# Nanobody substitutions against a HicB family antitoxin

The target was a bacterial type II toxin-antitoxin system HicB family antitoxin, possibly a single domain of it.

Target sequence: MSRTLSSLRYAILISYSEIDQGWLADVPDLAHCTAFGHSPREALDELERALAAWMQAAKNESKPIPEPRARFDIDQR

Starting nanobody, numbered sequentially along the chain: QVQLQESGGGLVQAGGSLRLSCAASGRTSSIYVTGWFRQAPGKEREFVAAISRIRGTTKYVDSVKGRFTISRDNSKNTVYLEMNSLKPEDTAVYYCGAADYSSPSIDTEEYYGYWGQGTQVTVSS

The predicted pose of the binder on its target:
């Protein structure tokens, strides 16, 4: 069974970082589940790998995996 | 492929302040989290504070909350630990560590795969 970003319905945030000179991607519901890429697509691809590592670390440490709950208010800027 | 160099340690009187620096070189874009640990003589290395490279999220051990501040300057590939209101029990060798993967827990020694050589902090009474 493969657990992927598309199959798990977590919110994903992608944004540009002037500090890192590139794109950041994270899953707000999952503490410290983040990735970097030189394009939004690359950041998302790296986030898939970060999610796999995050899930494995959670299993190894017997940590609970939070359910998808994050929502973004699109009226806030 | 990440190298870490601590600096800024020294001798200070109780109540005093120090700022530690952890300069990273090599594949610094691979770093997810940088953390500070400390080891007093005869004790295990213990977690002090950590900061994520992405979004700058921080975590502190309870005993340093309100006294220590971790921060980052990614343009210099450097993480700082500002230590205020220092106490004799803060005396230890302080190590910076870096982790190159995502994890739900960032306060365990095993998470960090790269380490500096340590810098001594001595707080006199």
């Amino acid at each position: 069974m493969s657990r992927t970003l598309s199959s798990l319905r977590y919110a994903i945030l992608i944004s540009y970082s002037e500090i890192d000179q590139g794109w950041l991607a994270d899953v707000p519901d999952l503490a410290h589940c983040t990735a970097f890429g030189h394009s939004p697509r690359e950041a998302l691809d790296e986030l898939e790998r970060a999610l796999a590592a995050w899930m494995q670390a959670a299993k190894n440490e017997s940590k609970p995996i939070p359910e998808p709950r994050a929502r973004f208010d699109i009226d806030q800027r | 492929q990440v190298q870490l160099q601590e600096s800024g340690g020294g001798l200070v009187q109780a109540g005093g302040s120090l700022r530690l620096s952890c300069a990273a070189s090599g594949r610094t874009s691979s770093i997810y989290v940088t953390g500070w640990f400390r080891q007093a003589p005869g004790k295990e290395r213990e977690f002090v504070a950590a900061i994520s490279r992405i979004r700058g999220t921080t975590k502190y051990v309870d005993s340093v909350k309100g006294r220590f501040t971790i921060s980052r300057d990614n343009s210099k590939n450097t993480v700082y630990l500002e230590m205020n209101s220092l106490k004799p029990e803060d005396t230890a060798v302080y190590y910076c560590g870096a982790a190159d993967y995502s994890s739900p827990s960032i306060d365990t020694e095993e998470y960090y795969g790269y380490w500096g050589q340590g810098t001594q902090v001595t707080v006199s009474s």

Every structure and every effect on binding described here came from computational prediction, and none was measured.

## 1. S102Y

S102Y, in the nanobody's CDR3, was predicted to impair binding relative to the starting design. Neither sequence could be placed reliably on the target, so no contact explained the cost of the larger side chain. The starting design remained the incumbent.

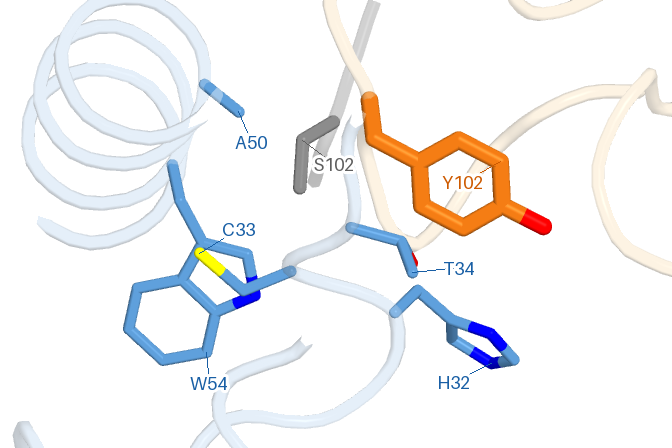
S102Y near target H32, T34 and W54, with the old side chain in gray, the new one in orange and target residues in blue. The close-ups each come from a single predicted structure, whose polar contacts are dashed; the text follows the consensus of the predictions, so the two can differ.

## 2. R55E and I106V

The candidate combining R55E in CDR2 with I106V in CDR3 was a poorer predicted binder. One substitution reversed a charge and the other shortened a hydrophobic side chain. With the docking still uncertain, the loss could not be assigned to either, and both were dropped.

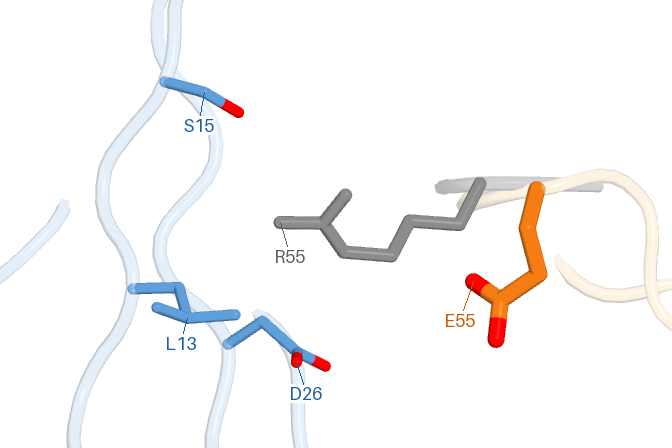
R55E with target L13, S15 and D26.

## 3. I54D

I54D, in CDR2, left predicted binding about unchanged. Exchanging a hydrophobic side chain for an acid is a substantial chemical step, but neither version had a dependable pose in which to judge it. The incumbent kept I54.

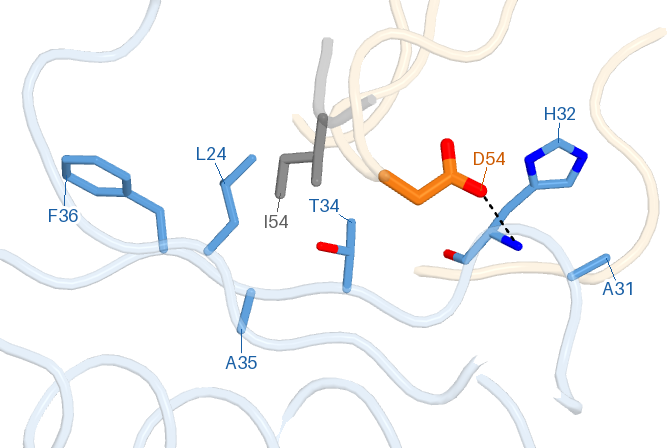
I54D with target L24, T34, A35 and F36.

## 4. R53W and P104I

R53W in CDR2, together with P104I in CDR3, came out behind in the prediction. The pair replaced a positive charge with a large ring and removed proline's backbone constraint. The complex stayed poorly defined, offering no structural explanation, and neither substitution was kept.

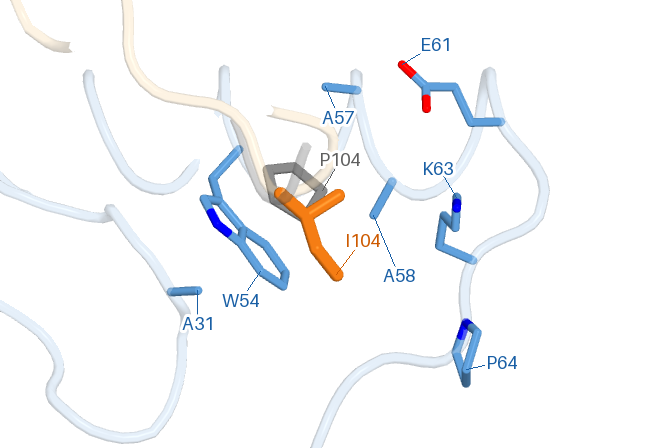
P104I with target A31, W54, A57 and A58.

## 5. Y101F

Y101F, in CDR3, was predicted to improve binding. The nanobody now settled into a credible pose, with F101 resting against A53 on a target helix. Removing the hydroxyl while keeping the ring plausibly suited this nonpolar surface, where a buried polar group could lack a partner. This candidate became the incumbent.

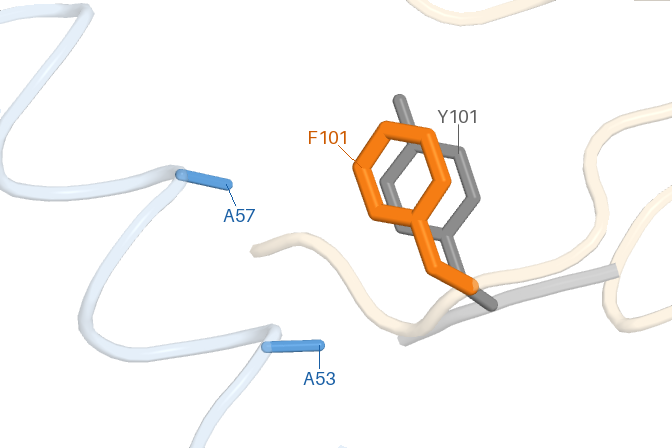
Y101F with target A53 and A57.

## 6. R55F and S102R

R55F in CDR2 plus S102R in CDR3 scored below the incumbent. Nanobody R55 had lain against target L24 and D26, forming a salt bridge with the latter. Nanobody S102 had hydrogen-bonded to the backbone of target H32, packed against A50 and W54, and made a backbone-to-backbone hydrogen bond with W54.

The candidate had no reliable pose. Losing the charge pair or crowding the serine's site could each have contributed, and both substitutions were discarded.

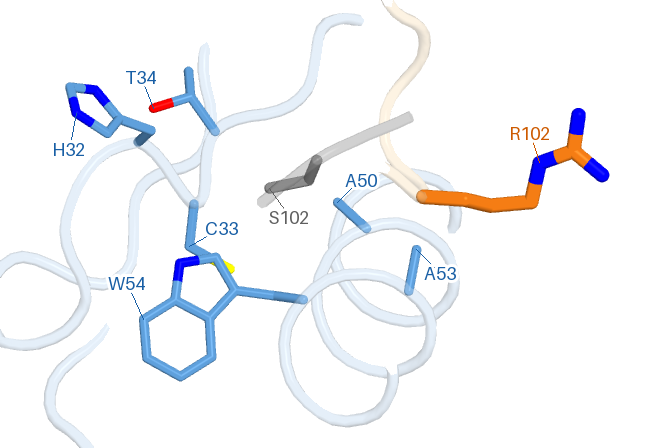
S102R, with the variant overlaid on the earlier design's pose, near target H32, A50 and W54.

## 7. T57D and F101P

Combining T57D in CDR2 with F101P in CDR3 was predicted to diminish binding. Nanobody T57 had only grazed target H32, while F101 had packed against target A53; afterwards, the docking became uncertain. Loss of the aromatic ring was a plausible cause, although the added acid could not be excluded. The incumbent stood.

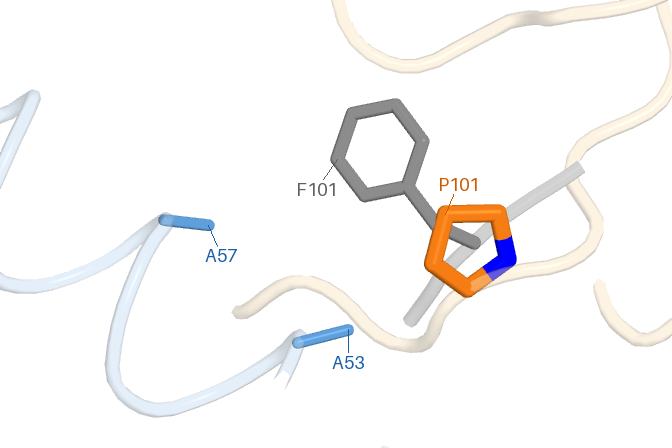
F101P with target A53 and A57.

## 8. S102I

S102I alone gave a far poorer predicted binder and was rejected. The serine had sat among target H32, A50 and W54, hydrogen-bonding to the H32 backbone, whereas the isoleucine version could not be docked with confidence. Tyrosine and arginine had also appeared in losing candidates, suggesting that this site needed a small side chain with a well-placed hydrogen bond donor.

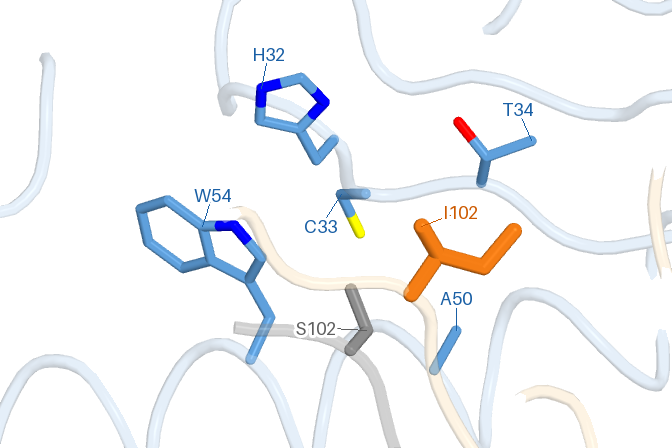
S102I with target H32, T34, A50 and W54.

## 9. T57V

T57V, in CDR2, came out level with the incumbent in the prediction and was not adopted. Valine has nearly the shape of threonine but lacks its hydroxyl, and both merely brushed target H32. The hydroxyl apparently contributed little at this edge of the interface.

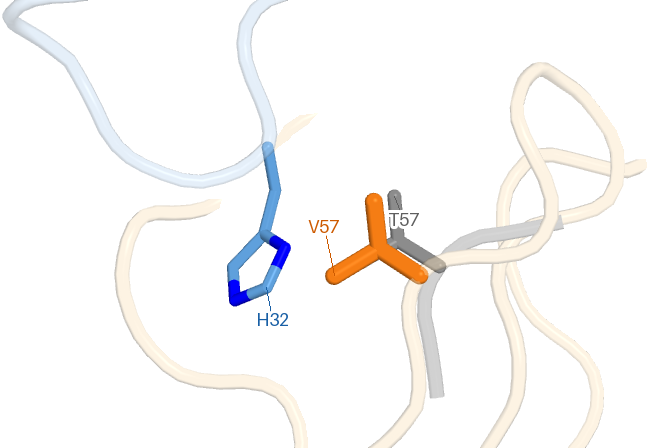
T57V with target H32.

## 10. I106V

I106V, now on its own, was predicted to impair binding. In CDR3, I106 had packed against target H32, and with valine the pose was no longer trustworthy. The extra carbon may have been needed to reach the histidine or to support the loop. I106 was retained.

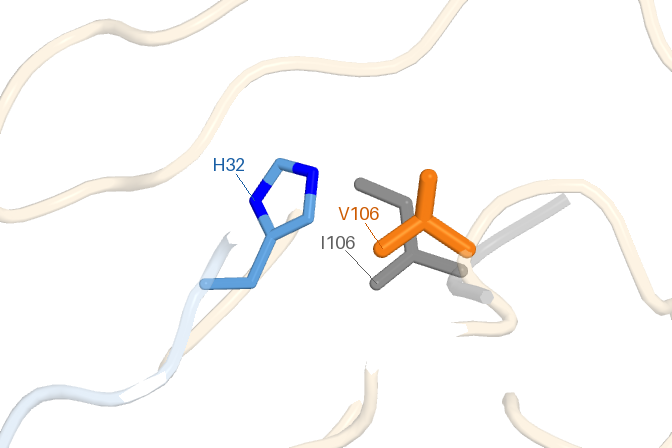
I106V with target H32.

## 11. R55T

R55T scored below the incumbent. The CDR2 arginine had reached target L24 and paired with D26, but the threonine candidate found no convincing placement. A short, branched side chain probably could not span the distance to that part of the target. R55 stayed.

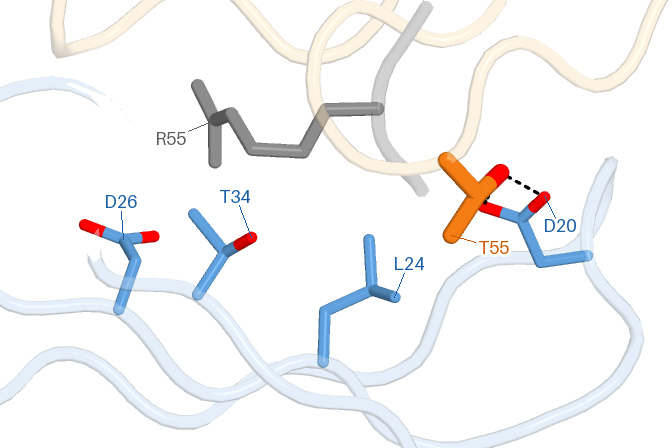
R55T with target D20, L24, D26 and T34.

## 12. Y32G and I106L

Y32G in CDR1, paired with I106L in CDR3, came out behind in the prediction. Nanobody Y32 had packed against target A50, and I106 against target H32. Removing the first side chain and reshaping the second left the complex unresolved. Either change could have been responsible, and neither was carried forward.

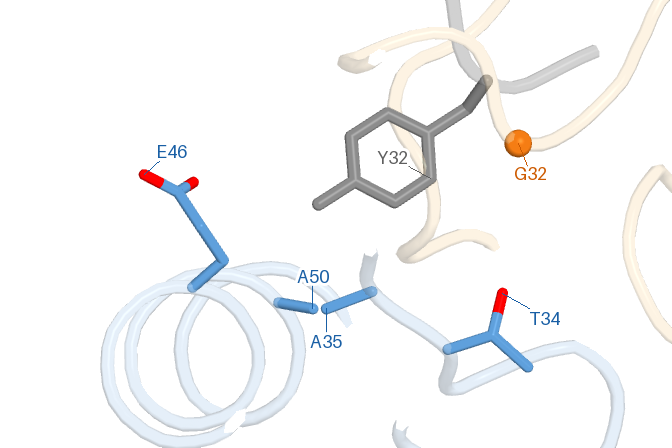
Nanobody Y32G with target T34, A35, E46 and A50.

## 13. S105W

S105W, in CDR3, was predicted to boost binding by a large margin. The serine had hydrogen-bonded to target E61 and K63. Tryptophan instead spread across target W54, A57, A58 and K63, and burying this largely nonpolar patch probably outweighed the lost hydrogen bonds.

The pose also shifted. Nanobody Y32 gained packing against target A35 and a hydrogen bond to the F36 backbone, and nanobody R55 came to rest on target I19. Meanwhile, nanobody I54 left target F36, and P104 left target A57 and A58, which the tryptophan now covered. This candidate became the incumbent.

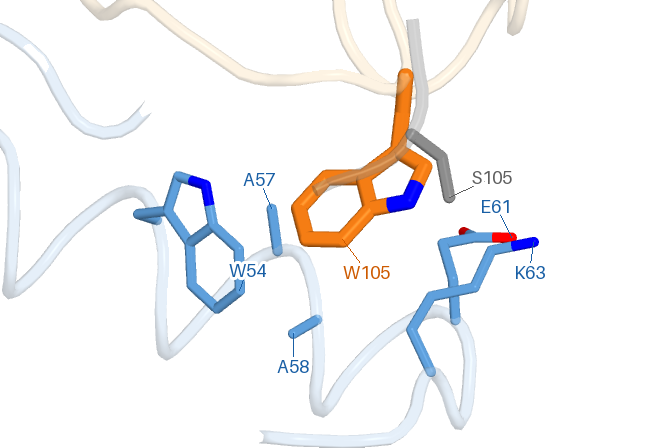
S105W with target W54, A57, A58, E61 and K63.

## 14. R53K and E110R

R53K in CDR2 with E110R in CDR3 made a better predicted binder. Nanobody R53 had packed against target F36, whereas lysine only skimmed D20 and F36. Nanobody E110 had sat near the like-charged target E61; arginine instead lay against target N60 and hydrogen-bonded to its backbone. Nanobody D100 also gained a salt bridge with target R49, and W105 added packing against E61.

Relief of charge repulsion was an appealing explanation, but neither substitution was tested alone. Both passed into the new incumbent.

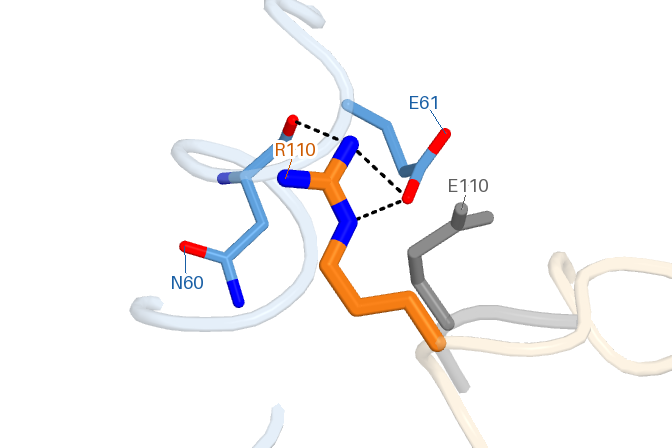
E110R with target N60 and E61.

## 15. F101G

F101G scored far below the incumbent. The CDR3 phenylalanine had covered target A50, A53, W54 and A57, while glycine held no consistent contact. Nanobody Y32 also lost its hydrogen bond to target E46. Small alanines leave room for a ring to lie close to the helix, and that packing appeared to steady the wider interface. F101 was retained.

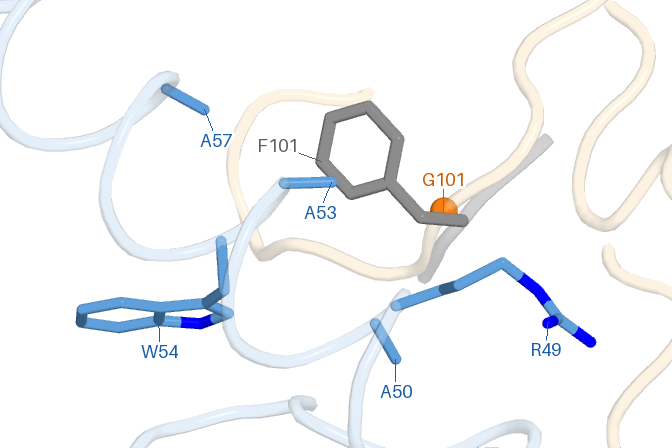
F101G with target A50, A53, W54 and A57.

## 16. R55T

R55T, tried again in the current incumbent, was once more a poorer predicted binder. Here the arginine had packed against target I19 and hydrogen-bonded through its backbone to D20. Threonine lost both and only grazed target H32. New packing between nanobody I54 and target A35 evidently did not compensate, and the substitution was dropped.

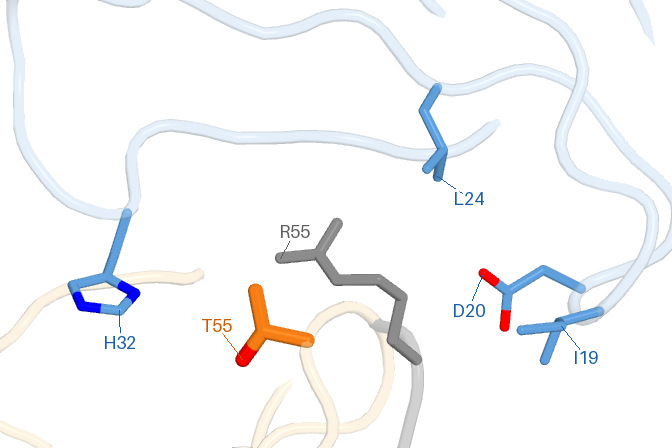
R55T with target I19, D20, L24 and H32.

## 17. R55Q

R55Q made no appreciable difference to predicted binding. Glutamine preserved both the packing against target I19 and the backbone hydrogen bond to D20. Set beside threonine, this suggested that reach mattered more than positive charge in this pose. The incumbent kept R55.

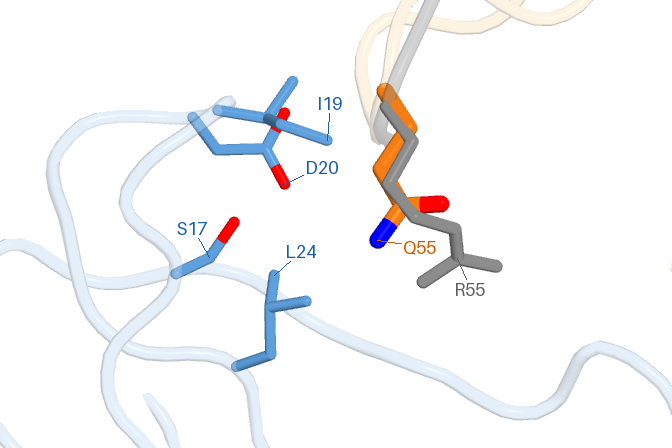
R55Q with target S17, I19, D20 and L24.

## 18. Y32K

Y32K, in CDR1, came out far behind in the prediction and was rejected. The tyrosine had packed against target A35 and hydrogen-bonded to E46 and the F36 backbone. Lysine made no lasting contact, despite the nearby acid, suggesting that a rigid ring with a hydroxyl fitted better than a flexible positive charge.

The disruption spread: nanobody D100 lost its salt bridge with target R49, and F101 lost target A50. In CDR2, R55 moved from target I19 to L24, and I54 picked up target A35 and F36.

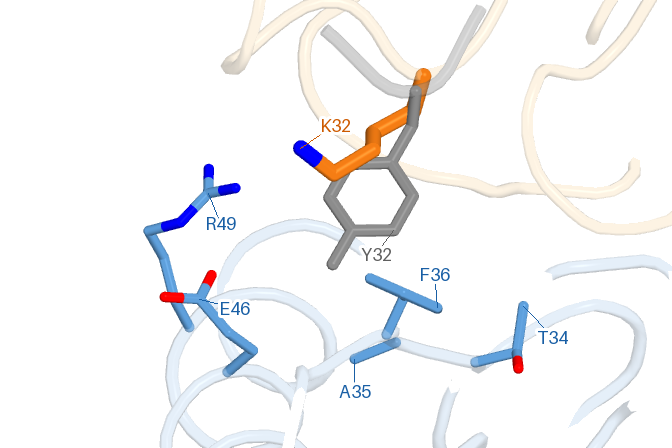
Nanobody Y32K with target A35, F36, E46 and R49.

## 19. W105H

W105H was predicted to diminish binding sharply. The CDR3 tryptophan had covered target W54, A57, A58, E61 and K63, and with histidine the nanobody could no longer be positioned reliably. The smaller, more polar ring probably could not bury the same surface. W105 was retained.

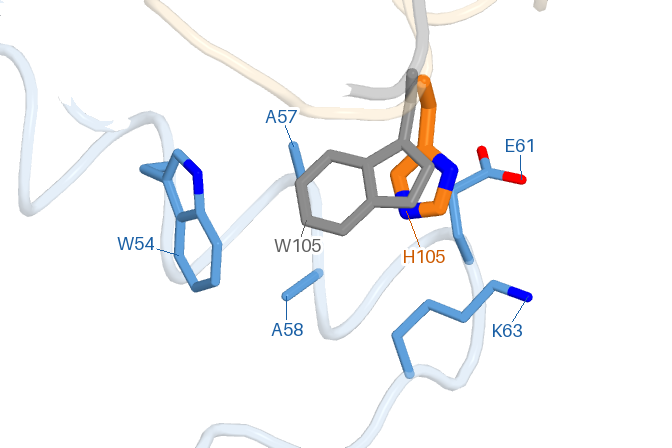
W105H, with the variant overlaid on the earlier design's pose, near target W54, A57, A58, E61 and K63.

## The best design and what the target favored

Candidate 14 was the best overall, carrying R53K, Y101F, S105W and E110R. It was a far better predicted binder than the starting design, with a confidently modelled interface.

Final sequence: QVQLQESGGGLVQAGGSLRLSCAASGRTSSIYVTGWFRQAPGKEREFVAAISKIRGTTKYVDSVKGRFTISRDNSKNTVYLEMNSLKPEDTAVYYCGAADFSSPWIDTERYYGYWGQGTQVTVSS

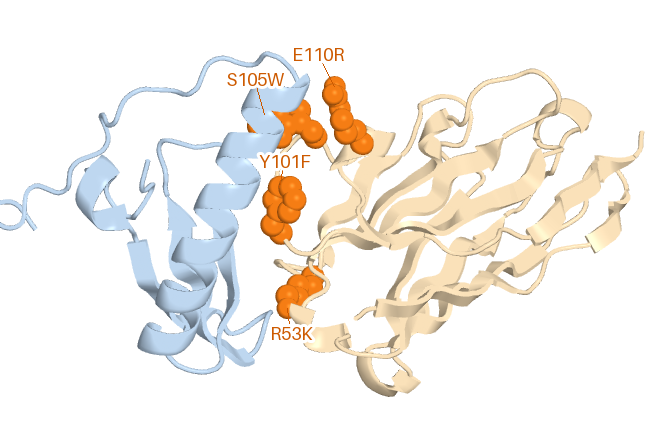
The whole final complex, with the target in pale blue, the nanobody in pale orange and the side chains that differ from the start as orange spheres.

The predictions favored large, nonpolar CDR3 rings against the target's alanine-rich helix: F101 over A50, A53, W54 and A57, and W105 over W54, A57, A58, E61 and K63. Between them, a small S102 hydrogen-bonded to the backbone of target H32, while P104 packed against target A31, H32 and W54. In CDR1, tyrosine at position 32 supplied both packing on target A35 and hydrogen bonds to F36 and E46.

Around this core, nanobody D100 paired with target R49, and R110 met target N60, although the benefit of E110R was never separated from that of R53K. In CDR2, I54 rested on target L24 and T34, and position 55 favored a long polar side chain, arginine or glutamine, beside target I19 and D20.

The predictions argued against removing the ring at nanobody position 32 or 101, restoring the hydroxyl at 101, enlarging S102, shrinking W105 and placing threonine at 55. Shortening I106 was also unfavorable, though it was tested only before the pose shifted.